A tryptophan sits toward one end of a largely helical site on an SDR family oxidoreductase from Herbidospora, among hydrophobic side chains bordered by charged ones. This protein is the target, and the binder is a three-helix miniprotein of 63 residues. All structures and binding effects here are computed, not measured, and may be mistaken.

Target sequence: MSKEFLGRRAVVTGGSQGIGAAVARRLLDGGARVVVTAPHRVPETPGDAILVEGDPASLEGAGTTAEEALGVLGGCDILVNNAGAMPDEAWQDSIDGDFLSAVRMTAALMPALRRSGHAAIVNVSAHCRVAEAALNTYTRSLARELAPQGIRVTIVTQGEPSEVAELVAMLASDRGRWMTGADYHVDGGSRAL

Starting binder: MSDDEILNELVRRMFPVDIDEVMADFEAAIEEMGDLFSEEEREEISDYLRSAIEEVAREYDNN

Co-folded model of the target and the binder:
Amino acid sequence: MSKEFLGRRAVVTGGSQGIGAAVARRLLDGGARVVVTAPHRVPETPGDAILVEGDPASLEGAGTTAEEALGVLGGCDILVNNAGAMPDEAWQDSIDGDFLSAVRMTAALMPALRRSGHAAIVNVSAHCRVAEAALNTYTRSLARELAPQGIRVTIVTQGEPSEVAELVAMLASDRGRWMTGADYHVDGGSRAL
Amino acid sequence: MSDDEILNELVRRMFPVDIDEVMADFEAAIEEMGDLFSEEEREEISDYLRSAIEEVAREYDNN
């Protein structure tokens, strides 16, 4: 496998299972050091990833999680915020759990991301349309504000975990260095990249 | 630099987004969701999101 992430330090939220676990595995395969976060340990947690238990949906949880991740990694070059699959009628819970978790983790890791020199933030969007819209607008605004500092911010739609993981890896790598502020779709080509 | 300018710089360092811009773009997107939500519900959702974002900004205001 390519070692395109050798020397990179990554935090993947919700990385113990599903799409988050697929992303974490892909980054590990590329040579990154990876912390995954989850509220609780689960059996599917990637074996080479370091698990940090935490609840980034709260101020204390995000701060503690970020501190522990940085203590393990010594910095952060890649942040993947992985949103869940809550339905549209659970929009309040999805804002709280998916959107605000991404915002809080991003803010908590911001000093480390600025120190990286080649940081990338990739948001994996929520299933809930309300939280997806919130993440899209946040991603666009953040990308614009951070572009002068060389920090790229992108968002991808949910989809098949291995396909999402490949797109995330491309966006987080040097191959994606010209990409910021756009949303990217994993839907078999029915929507353009 | 005034006290307000100093505070805005500290918040911008940790939370570098323009809340009004984010909310304007969000409100445009939520307006397209009339198939899911009534106009009253869309207003409630927008108010909730603004409150939530402002709360996060305040969290860094105190640290």

The binder's third helix lies along the target's W91, I95, F99 and V103. Its second helix covers the target's V130 to T137, and the loop after its first helix meets the target's Y138, S141 and L142. Each variant is made from the best design so far, called the reference, and compared with it.

What happens with V22G/E44D, which shortens side chains in the second and third helices? Computed binding goes down sharply. The binder's V22 only grazed the target's T137, Y138 and S141, and glycine keeps just a trace of contact with T137. Aspartate at 44 scarcely reaches the target's W91, which glutamate rested against. Weaker packing could be responsible, as could glycine's tendency to loosen a helix.

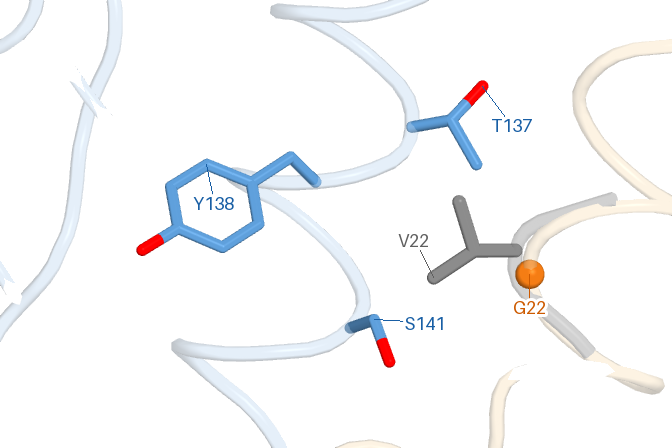
V22G beside the target's T137, Y138 and S141, with the old side chain gray, the new one orange and target residues blue. The close-ups each come from a single predicted structure, whose polar contacts are dashed; the text counts only contacts that most of the models share.

How does R13E/P16N fare, at the end of the first helix and in the following loop? It ranks lower. The binder's R13 made a backbone hydrogen bond to the target's R114, whereas glutamate has no lasting contact. Asparagine at 16 bonds to R114 instead, but of proline's hydrophobic partners on the target, M110, L142 and L146, it keeps only L146. The polar bond may be poor compensation.

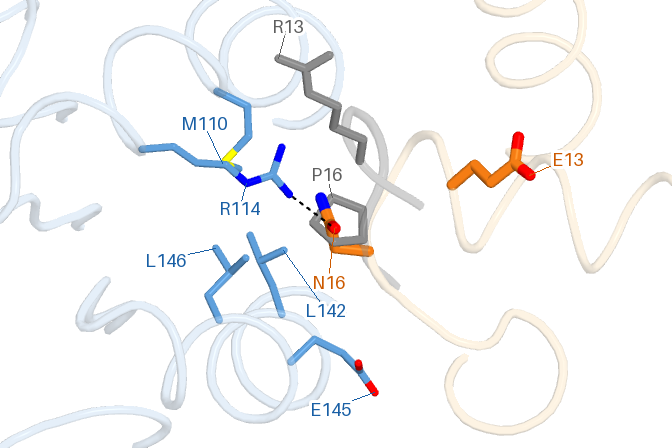
P16N and R13E near the target's M110, R114, L142, E145 and L146.

What about V17A/E21P, in that loop and early in the second helix? The predicted effect is strongly negative. Alanine gives up valine's packing against the target's Y138, S141 and L142, and proline loses glutamate's salt bridge to the target's R144. Both positions disengage, which probably outweighs any relief from removing a negative charge near the target's E145.

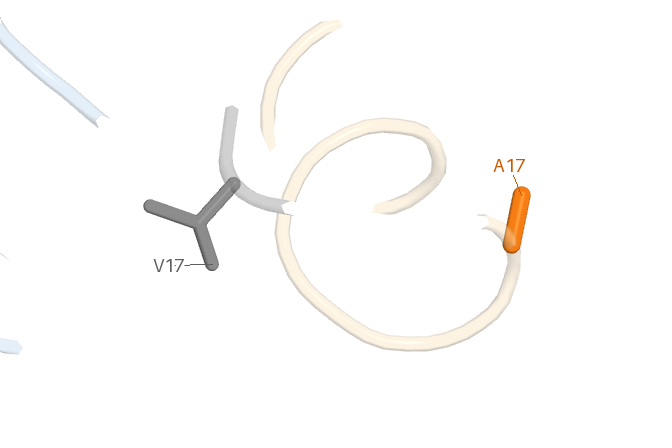
V17A, with the old binder laid onto the new pose and no target residue close enough to draw.

Where does V22A/Y48H land? Far behind in the prediction. In the third helix, the binder's Y48 lay against the target's W91, Q92, I95 and D96, hydrogen bonding to Q92 and D96. Histidine keeps much of this, but loses the bond to Q92 and the packing on D96. Alanine at 22, like valine, only brushes the target. Smaller side chains may fill the interface less well, though these modest losses hardly explain so large a drop.

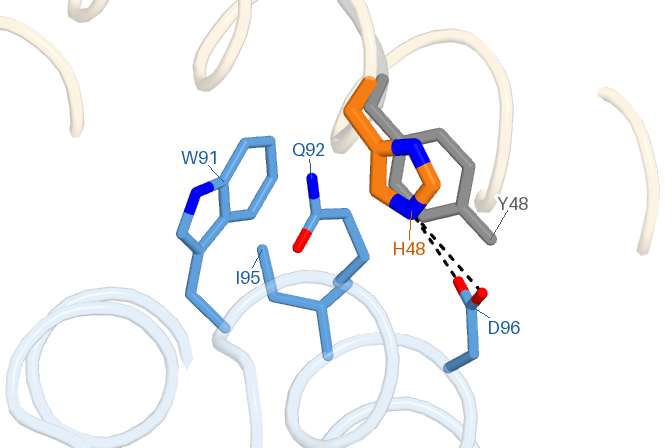
Y48H with the target's W91, Q92, I95 and D96.

What does R13Q/F26L do? It underperforms in silico. Glutamine preserves the backbone bond to the target's R114. In the second helix, leucine still covers the target's A133 and A134 but misses V130, which phenylalanine reached. Alanines leave room for a broad ring, so the smaller side chain is a plausible cause.

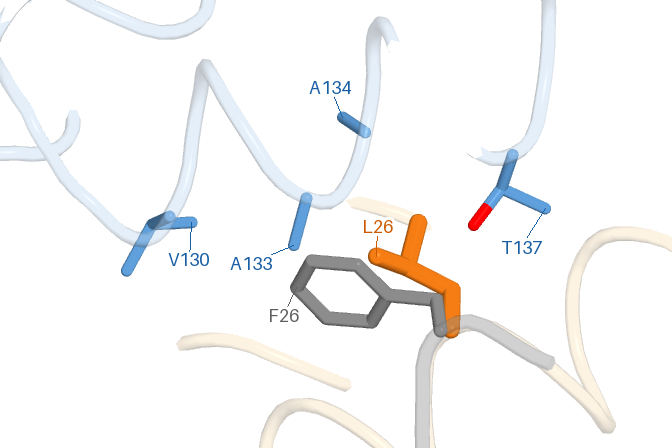
F26L facing the target's V130, A133, A134 and T137.

How does E32Q/E55R compare, with two glutamates replaced at the fringe of the interface? Computed binding goes down. Glutamine at 32 loses a faint contact with the target's R129. Position 55 had no consistent partner, and arginine there forms a salt bridge with the target's D96 while also approaching its positively charged R104. Repulsion may offset the new attraction.

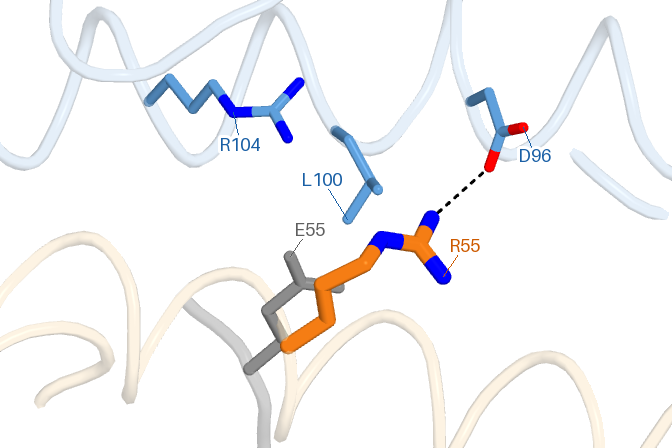
E55R among the target's D96, L100 and R104.

And R12H/I45E, in the first and third helices? This variant ranks far lower, and the prediction cannot place it on the target with confidence. In the reference, the binder's R12 only skims the target's R114, while its I45 nestles against the target's W91 and V130. A charge on that hydrophobic patch is the likelier problem, but there are no reliable new contacts to check.

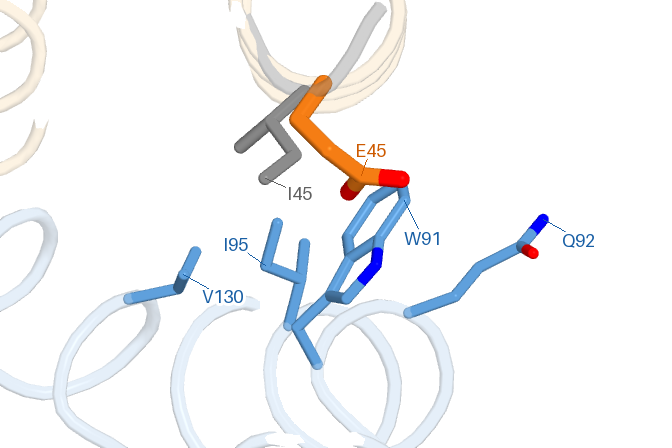
I45E laid onto the earlier design's pose, with the target's W91, Q92, I95 and V130.

What follows from Y48V/L49I, which puts beta-branched residues side by side in the third helix? The variant comes out well behind in the prediction. Valine touches only the target's W91, giving up tyrosine's hydrogen bonds and its reach to Q92, I95 and D96. Isoleucine keeps the target's I95 and F99 but loses A134. The lost coverage probably matters, and branching near the backbone also suits helices less well.

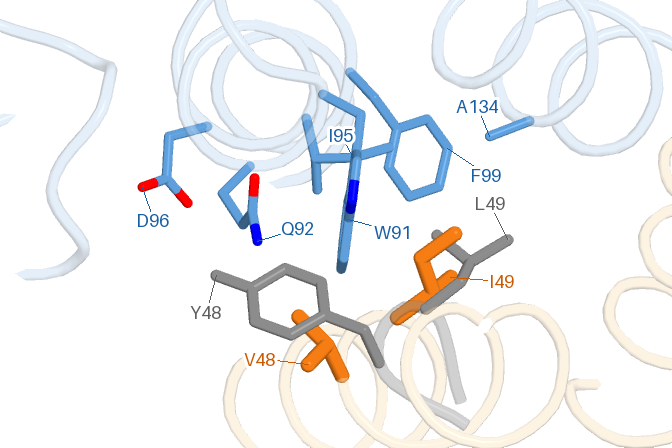
Y48V and L49I with the target's W91, Q92, I95, D96, F99 and A134.

How about R13I/Y60V, with a change near each end of the binder? It ranks about level with the reference. Isoleucine retains the bond to the target's R114, which runs through the backbone and so need not depend on arginine. Late in the third helix, valine trades tyrosine's contact with the target's A107 for one with the target's L59. The reference stays.

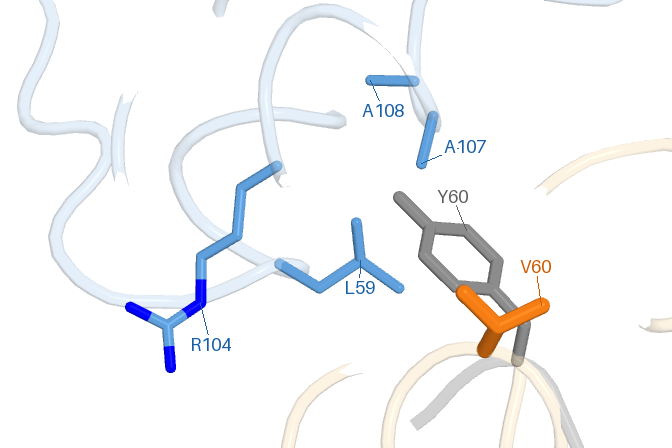
Y60V near the target's L59, R104, A107 and A108.

What comes of E21D/I45E? Computed binding falls steeply. The shorter aspartate keeps the charge at 21 but loses the salt bridge to the target's R144. Glutamate at 45 still lies against the target's W91 and V130, where shedding water from a carboxylate should be costly. Both variants carrying I45E fare badly, which casts suspicion on it, though neither tests it alone.

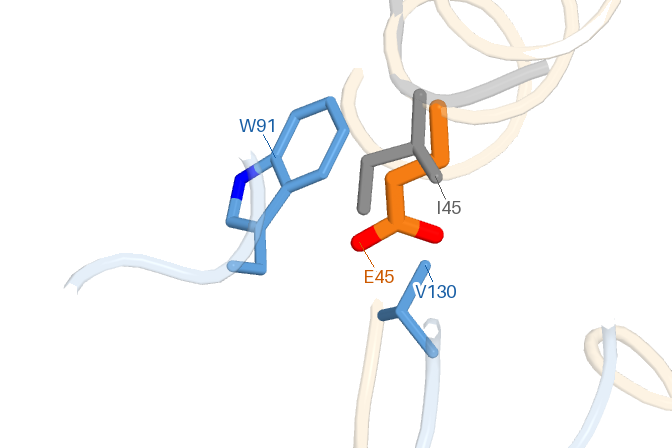
I45E against the target's W91 and V130.

Where does R13L/D35Q leave the design? It ranks lower. Leucine maintains the backbone bond to the target's R114, while glutamine, late in the second helix, loses aspartate's salt bridge to the target's R129. That loss may contribute, but the bridge also vanished with R13I/Y60V at no net predicted cost. The binder's F37 slipping off the target's W91 is another candidate.

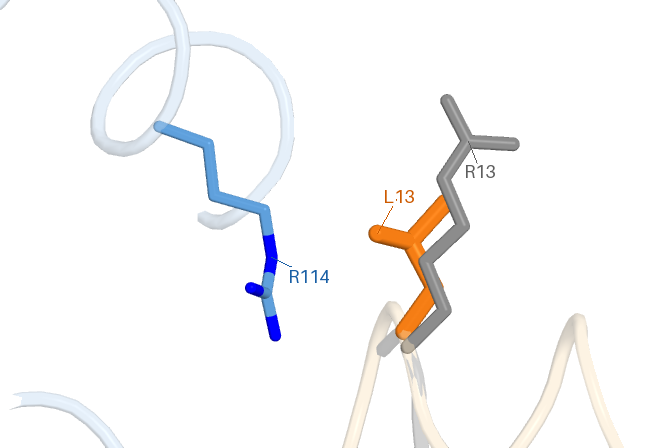
R13L next to the target's R114.

What if the third helix takes two aromatic rings, through E55Y/E59F? The predicted effect is roughly neutral. Tyrosine brings position 55 against the target's L59. Phenylalanine meets the target's L59 and E60, but gives up glutamate's salt bridge to the target's R104. New packing and lost charge pairing may cancel, and the starting binder remains the reference.

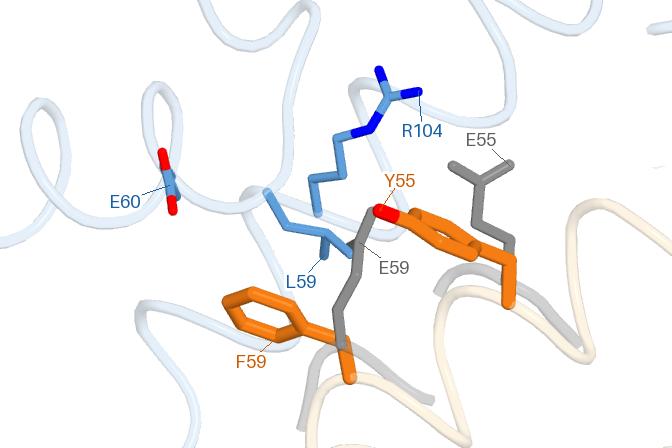
E59F and E55Y beside the target's L59, E60 and R104.

How does F15L/V17I do, in and just before the first loop? It outperforms the reference in silico. Leucine sits on the target's V103 as phenylalanine did, and isoleucine keeps valine's partners, the target's Y138, S141 and L142. Nearby, the binder's D18 gains a backbone hydrogen bond to S141 and its V22 settles onto the target's T137, although its D35 loses the bridge to R129. The pair may seat the loop more snugly. Both changes are carried forward in the new reference.

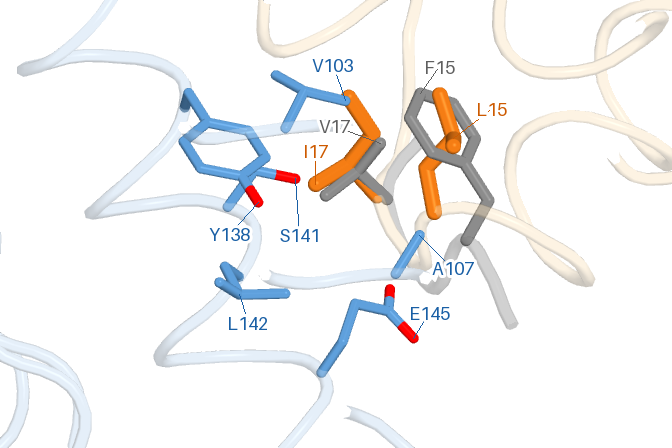
V17I and F15L with the target's V103, A107, Y138, S141, L142 and E145.

What does D18P/E59T do to this reference? The predicted effect is large and negative. Proline, which has no backbone NH to donate, loses the bond to the target's S141, and the binder's neighboring I17 comes away from S141 and L142. Threonine at 59 still touches the target's L59 but cannot form a salt bridge with its R104. Since E59F lost that bridge in a neutral variant, the disturbed loop seems the stronger explanation.

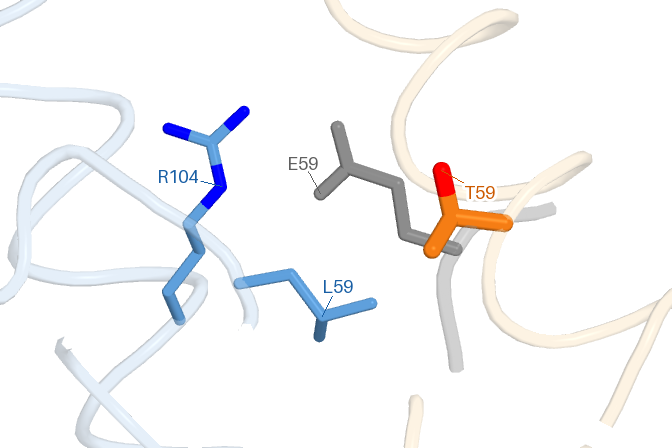
E59T near the target's L59 and R104.

And what of A52S/Y60V, both in the third helix? It ranks higher, and both changes are kept. Serine lies against the target's L100 just as alanine did. In this reference the binder's Y60 contacted the target's L59, R104 and A107 and hydrogen bonded to the R104 backbone, whereas valine merely grazes L59 and A107. The binder's Y48 also loses its bond to the target's Q92. The contacts do not explain the gain, and neither change can take the credit alone.

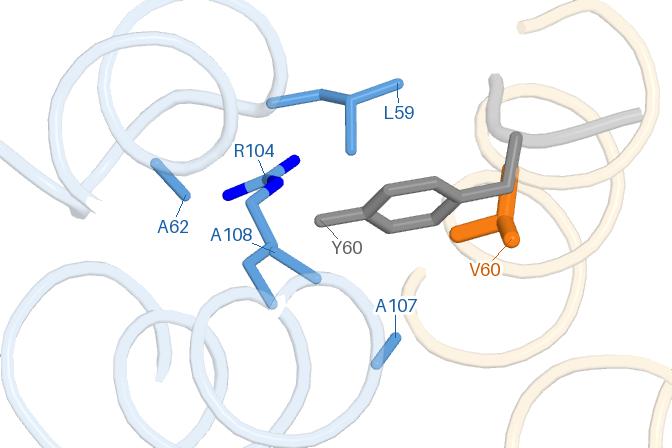
Y60V with the target's L59, A62, R104, A107 and A108.

The best design overall therefore carries F15L/V17I/A52S/Y60V. It ranks above the start, and its interface is predicted with confidence.

Final binder: MSDDEILNELVRRMLPIDIDEVMADFEAAIEEMGDLFSEEEREEISDYLRSSIEEVAREVDNN

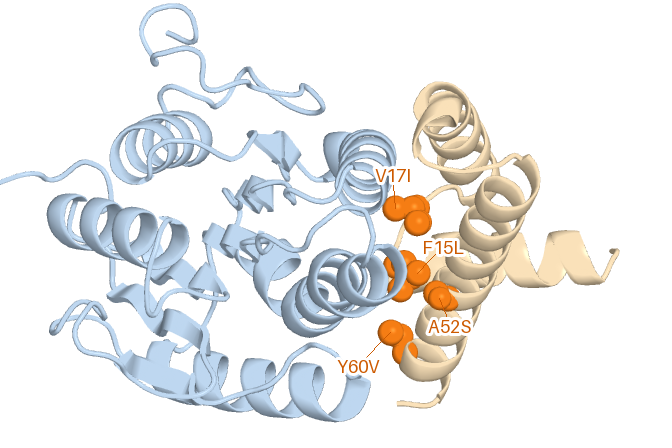
The whole final complex, with the target pale blue, the binder pale orange and side chains that differ from the start as orange spheres.

For this target, the predictions favor broad hydrophobic coverage. The target's W91 and V130 suit nonpolar partners at binder positions 37 and 45, with tyrosine at 48 spanning W91 to D96. Leucine at 49 and isoleucine at 53 cover the target's F99, and phenylalanine at 26 stretches from its V130 to A134. Around the first loop, the preferred combination is leucine at 15, proline at 16, isoleucine at 17 and a backbone at 18 able to bond to the target's S141. Glutamate at 21 has the length to pair with the target's R144, while binder positions 13, 55, 59 and 60 appear more tolerant.

Because the changes came in pairs, each warning is an inference. The predictions argue against a charge at binder position 45, proline at 18 or 21, and smaller side chains at 17, 22, 26 or 48.